# Mutating a minibinder against gluconokinase

The target, gluconokinase from Alphaproteobacteria: MRAGNPNDVLVVMGVCGAGKSAVAGRLAACLRGGLIEADDFHTDEARARMSRGEPLDDALRLPWLDRIGEATLARLRQGGPVVVACSALRRLYRDRLRGFVPSALFIHLNGDRELIAQRLDRREGHFVGRSLLDSQIEALEPLAQDEAGMVLDVAVPLDTLVGTVLRELGNAETPSLNSGPVGDDVAGRQN

The starting 84-residue minibinder: MSVRALVLGKPFKRGGRSGYIVHAIPVPEDGEESLITRESAQKKIEELMKKRGRSPNDINSEEFMEYFLEAKEELVEELRRRRQ

The predicted pose of the binder on its target:
């Protein structure tokens, strides 16, 4: 039995267009947990700036992260787990969220710029999204050597990504005499 | 096209704890790439890192992902050469 190690909060992070909301929504549904959309916590002014392709500075981002952290705690009191869709691009931002939820596990949807840009182009009326994408790629600090988490290539299909996360969460909770990093080449795994 | 995730853990050690960060990349379920296993990818990554004087503790997750993708490409190329 593994005690004291539940992952009650998952933060699906990455640049715009990486699929954060889709992955987070599916995870929350599968886990029967809460879903927090970070974009719901922006002020109207911040939304207007982002719709113009303008990045937000830390003076605007830190209070926004605090609102997300508080909402996450409030939702946890109703019963976990909670999945958060949030860009969380810099270590400072991730540490701010960890200040509220120290157990947060970050799941980085990582991908080639052109693949993500093509996904943004397919969304009607989102031409401004490419300039925001470039600014977010510039801001991105990958998960550091001391940050527990997952890094998933967005070229992996959505259902397979979700299944991978769920399987790896189960592995972390299962005591094993022989649980080394074994390949998952086996077909037929349900998601 | 049917795709599976090829999953490897990047080891880390901090503050007396050890473990790994999960990394996943796509692999088609048919063709030459389907023959790549966790074991073959891990060995290729180790070869690449050793050749360049690196260890998993010296690199961040983005660098590890780059090694992982490079290992996949090299293994595909090796399989193609064996067929000729």
């Amino acid at each position: 039995m593994r005690a004291g190690n539940p992952n009650d909060v998952l933060v699906v992070m990455g640049v715009c267009g990486a699929g954060k909301s889709a992955v987070a929504g599916r995870l929350a549904a599968c886990l029967r947990g809460g879903l927090i959309e970070a974009d719901d916590f922006h002020t109207d002014e911040a939304r207007a700036r982002m719709s113009r392709g303008e990045p937000l500075d830390d003076a605007l981002r830190l209070p926004w992260l605090d609102r997300i952290g508080e909402a996450t705690l409030a939702r946890l009191r109703q019963g976990g787990p909670v999945v958060v869709a949030c860009s969380a691009l810099r270590r400072l931002y991730r540490d701010r969220l960890r200040g509220f939820v120290p157990s947060a596990l970050f799941i980085h949807l990582n991908g080639d710029r052109e693949l993500i840009a093509q996904r943004l182009d397919r969304r009607e009326g989102h031409f401004v999204g490419r300039s925001l994408l470039d600014s977010q790629i510039e801001a991105l600090e990958p998960l550091a050597q001391d940050e527990a988490g997952m890094v998933l290539d967005v070229a992996v299909p959505l259902d397979t990504l979700v299944g991978t996360v769920l399987r790896e969460l189960g592995n972390a909770e299962t005591p094993s005499l022989n649980s080394g990093p074994v390949g998952d080449d086996v077909a037929g795994r349900q998601n | 096209m049917s795709v599976r995730a090829l999953v490897l853990g990047k080891p880390f050690k901090r503050g007396g704890r050890s473990g790994y960060i999960v990394h996943a990349i796509p692999v088609p379920e048919d063709g030459e790439e389907s023959l790549i296993t966790r074991e073959s990818a891990q060995k290729k990554i180790e070869e690449l890192m050793k050749k360049r004087g690196r260890s998993p503790n010296d690199i961040n997750s983005e660098e590890f992902m780059e090694y992982f993708l490079e290992a996949k490409e090299e293994l595909v190329e090796e399989l193609r050469r064996r067929r000729q």

The site centers on target strand M150 to D153 and its flanking loops. The binder's second strand pairs with this stretch through backbone hydrogen bonds from V22 and A24. Its first strand reaches target P157 and E168, and its second helix meets target P142 and L143. All structures here are modeled, so every effect on binding is a prediction rather than a measurement.

## E to A at position 62

Which label fits E to A at position 62: beneficial, detrimental, or neutral?

Neutral, by prediction, so the starting design stays. In the binder's second helix, alanine rests against target P142 as glutamate does, suggesting that this contact needs no charge. Binder R14 gains a salt bridge to target D146 without evident benefit.

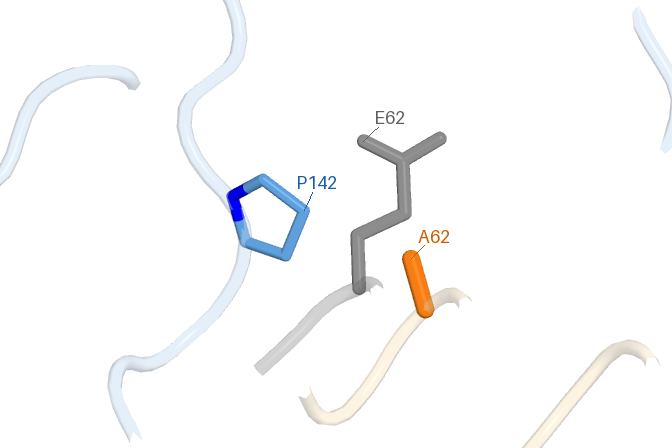
E to A at position 62 beside target P142, with the old side chain gray, the new one orange and target residues blue. These views use one predicted model apiece and draw its polar contacts as dashes; the text follows the consensus of the predictions, so the two can differ.

## K to R at position 50

Is K to R at position 50 neutral as far as binding goes?

Yes, it is predicted to be neutral and is not kept. The pose shifts, but neither positive side chain makes lasting contact with the target from the binder's first helix.

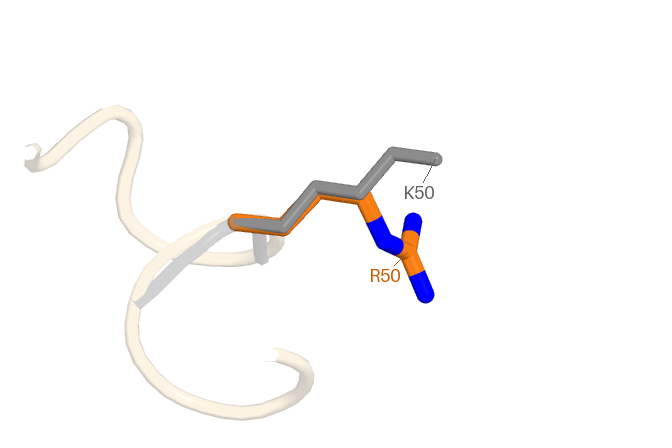
K to R at position 50, with the old binder laid onto the new pose.

## N to Y at position 60

Would N to Y at position 60 make binding weaker or stronger than in the best design so far?

Weaker, the prediction says, so asparagine stays. This binder loop residue grazes target L143 and Q145, whereas tyrosine grazes only Q145. The pose shifts, perhaps to accommodate the ring.

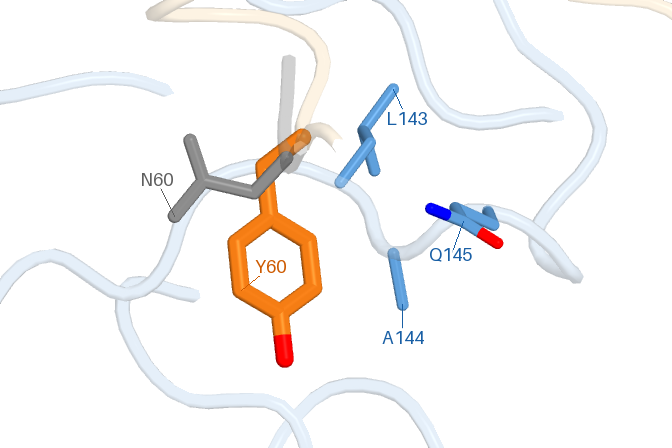
N to Y at position 60, with target L143, A144 and Q145.

## A to H at position 24

Is A to H at position 24 beneficial, detrimental, or neutral?

Strongly detrimental in the prediction, and it is dropped. Binder A24 forms backbone hydrogen bonds with target V151 and D153, while the mutant cannot be placed reliably on the target. Histidine may be too bulky to let the strands pair.

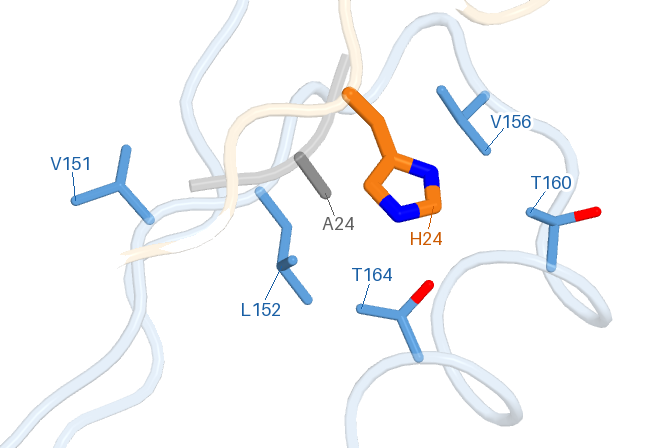
A to H at position 24, with target V151, L152, V156, T160 and T164.

## D to E at position 58

Is D to E at position 58 a neutral change for binding?

Yes, the computed effect is neutral, and aspartate stays. Either acid in this binder loop only brushes target Q145, so the extra length seems to offer nothing.

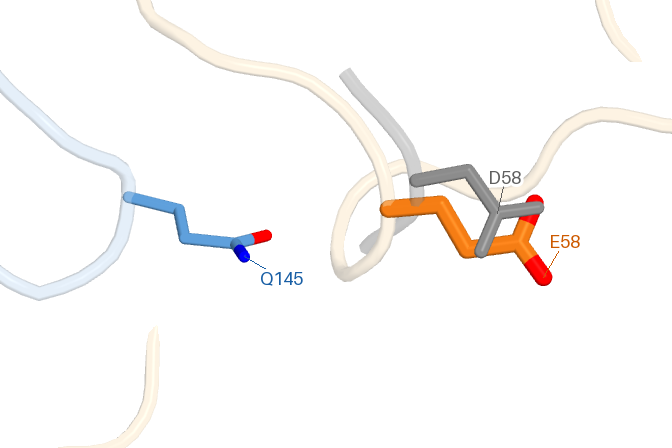
D to E at position 58, with target Q145.

## V to P at position 22

Would the mutant with V to P at position 22 bind more weakly or more strongly?

More strongly, by prediction, and it becomes the best design so far. Proline keeps valine's packing against target M150 and E168 and its backbone bond to V151. Lacking an amide hydrogen, it loses the bond to target G149.

Binder I21, A24 and N60 gain packing against target M150, L152 and P142, respectively, although binder S61 loses a hydrogen bond to target L143. The rigid ring may settle the second strand into a closer fit.

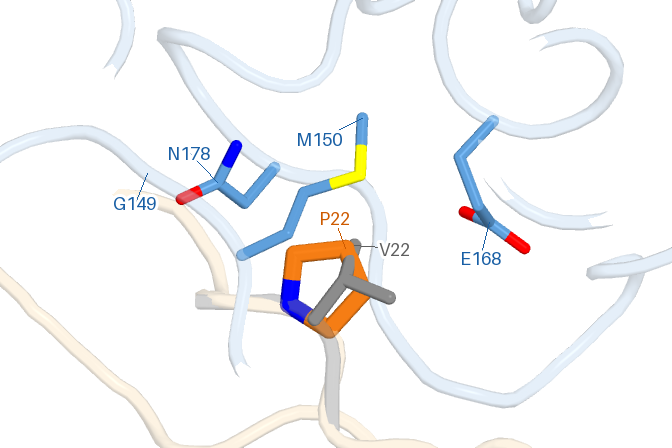
V to P at position 22, with target G149, M150, E168 and N178.

## G to R at position 9

Which describes G to R at position 9: beneficial, detrimental, or neutral?

Beneficial, with a large predicted gain, so it is carried forward with P22. Glycine in the binder's first strand has no stable target contact, while arginine just reaches target E168 and N171.

In the shifted pose, binder A5 trades target T164 for V156, and binder N60 trades target P142 for A144. Binder F12 gains target E147, and binder N57 loses its backbone bond to target Q145. Attraction to E168 and the repacking may both contribute.

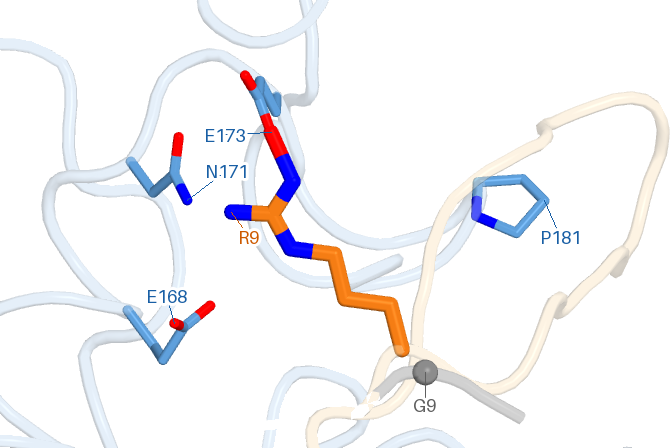
G to R at position 9, with target E168, N171, E173 and P181.

## R to E at position 9

As far as binding goes, is R to E at position 9 neutral?

No, it is predicted to be very detrimental, so arginine stays. Its light contacts give way to a negative charge near target E168, which probably repels it. The pose moves, and binder A5 and F12 lose their packing against target V156 and E147, respectively.

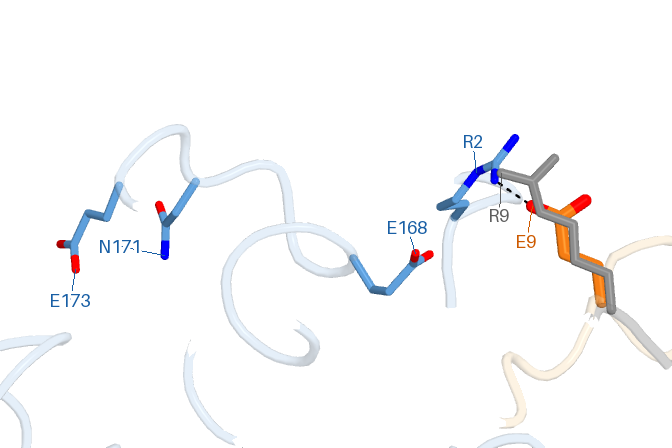
R to E at position 9, with target R2, E168, N171 and E173.

## N to Q at position 57

Would N to Q at position 57 weaken or strengthen binding?

Probably neither: predicted binding is roughly equal, and asparagine stays. Both amides only skim target Q145 from this binder loop.

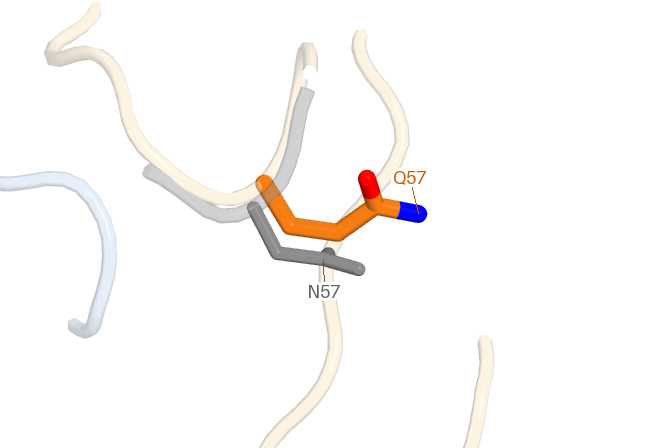
N to Q at position 57 of the binder.

## H to Y at position 23

Would you call H to Y at position 23 beneficial, detrimental, or neutral?

Beneficial, as modeled, and it joins R9 and P22 in the best design so far. Both rings lie against target V151 from the second strand. The new contacts belong to binder Y20, which packs against and hydrogen-bonds to target N171 and pairs backbones with target E173. The benefit may therefore be indirect.

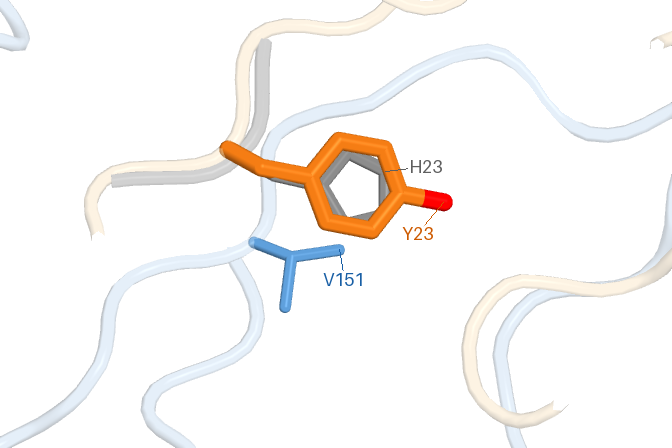
H to Y at position 23, with target V151.

## G to F at position 19

Is G to F at position 19 neutral for binding?

Yes, it is expected to be, so glycine stays. In this binder loop, glycine grazes target E173, and phenylalanine adds only a faint touch on T174. Binder N60 gains packing against target P142, while binder Y20 loses packing against target N171.

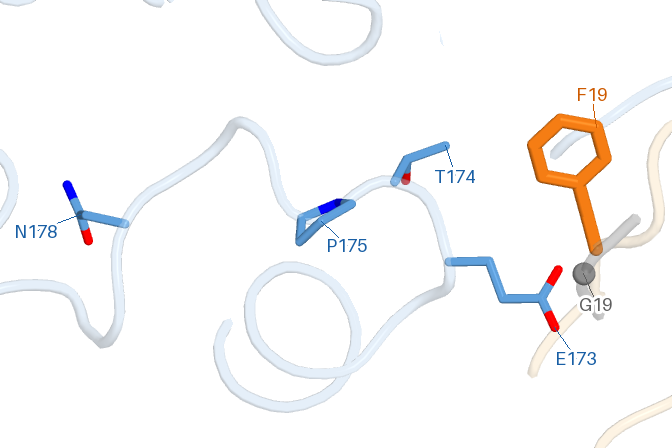
G to F at position 19, with target E173, T174, P175 and N178.

## N to Y at position 60, in a new background

With R9, P22 and Y23 in the binder, would N to Y at position 60 make binding weaker or stronger?

Much weaker, by prediction, and it is dropped. Both residues rest against target A144, but binder F12 loses its packing against target D146, E147 and A148. The larger ring may disturb how the binder sits along this whole loop.

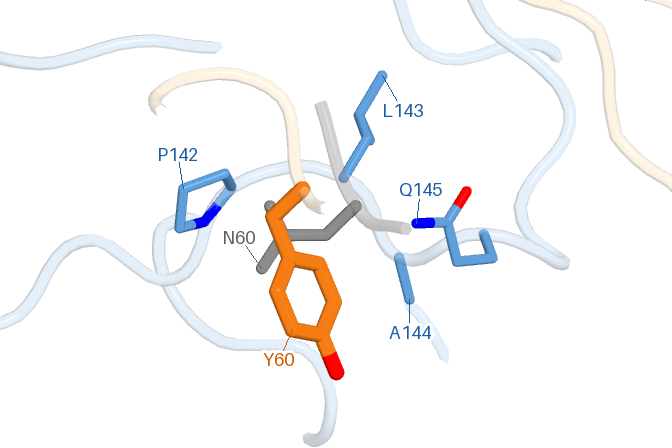
N to Y at position 60, with target P142, L143, A144 and Q145.

## F to A at position 12

Which label suits F to A at position 12: beneficial, detrimental, or neutral?

Detrimental, as computed, so phenylalanine stays. From the first strand, its ring covers target D146, E147, A148 and P175, whereas alanine holds no lasting contact. Binder Y20 also loses its hold on target E173 and T174. New packing between binder R14 and target A148 apparently cannot compensate.

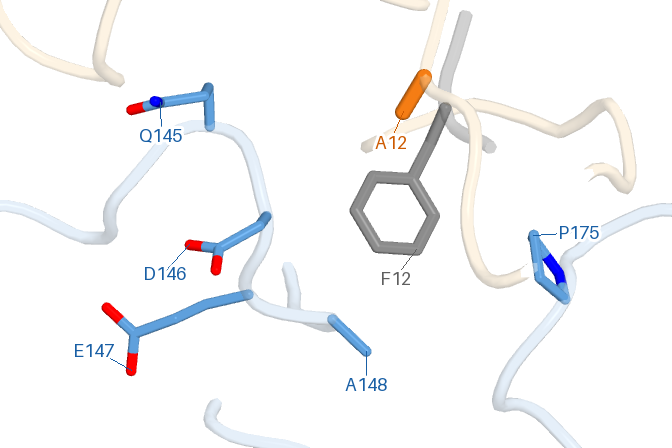
F to A at position 12, with target Q145 to A148 and P175.

## I to V at position 21

Is I to V at position 21 a neutral mutation?

Yes, it is predicted to be neutral and is not kept. Isoleucine in the second strand contacts target A148, G149 and P175, while the shorter valine contacts M150, possibly an even trade. Packing appears between binder N60 and target P142 and disappears between binder Y20 and target N171.

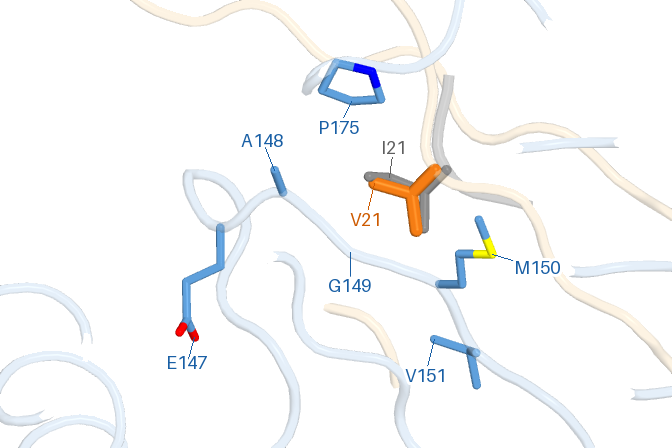
I to V at position 21, with target E147 to V151 and P175.

## G to L at position 19

Would G to L at position 19 give weaker or stronger binding?

Probably neither, as the predictions are about equal, and glycine stays. Leucine packs against target E173 and P175 where glycine only brushes E173. The contacts do not explain why this brings no gain.

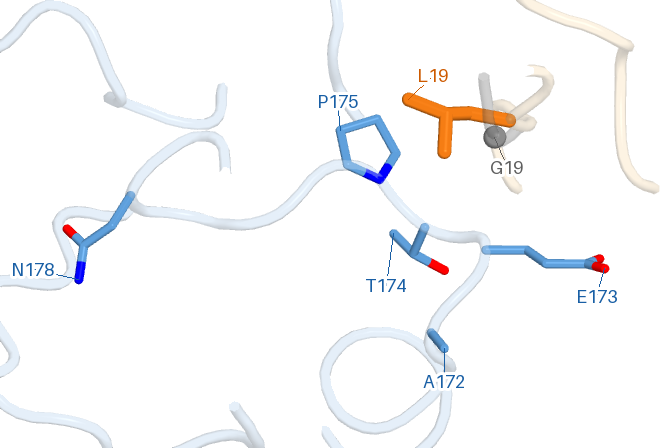
G to L at position 19, with target A172 to P175 and N178.

## N to L at position 57

Is N to L at position 57 beneficial, detrimental, or neutral?

Neutral in the prediction, so asparagine stays. Polar or hydrophobic, this loop residue hardly reaches target Q145. Binder Y20 loses packing against target N171 and its backbone bond to E173 at no clear cost, so those contacts alone may not explain the benefit of binder Y23.

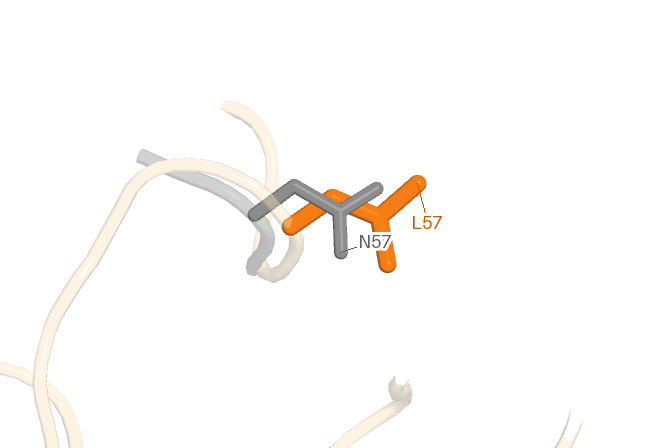
N to L at position 57 of the binder.

## What this target wants from a binder

The best design overall combines G to R at position 9, V to P at position 22 and H to Y at position 23. It is predicted to bind far better than the start, with a confidently modeled interface.

Its sequence: MSVRALVLRKPFKRGGRSGYIPYAIPVPEDGEESLITRESAQKKIEELMKKRGRSPNDINSEEFMEYFLEAKEELVEELRRRRQ

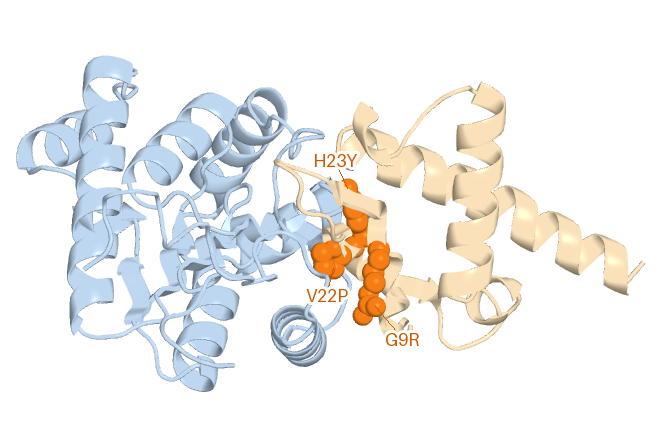
The final complex, with the target pale blue, the binder pale orange and binder R9, P22 and Y23 as orange spheres.

The predictions favor a binder strand paired with target V151 and D153, carrying proline at 22, tyrosine at 23 and a small alanine at 24, with isoleucine or valine at 21. Around it, they favor a positive side chain at binder position 9, where arginine ends up in a salt bridge with target E168, an aromatic ring at 12 against target D146 to A148, and a compact asparagine at 60 beside target A144.

They disfavor a negative charge at binder position 9, removal of the ring at 12, histidine at 24 and tyrosine at 60. The mutations tried at 19, 50, 57, 58 and 62 make little predicted difference.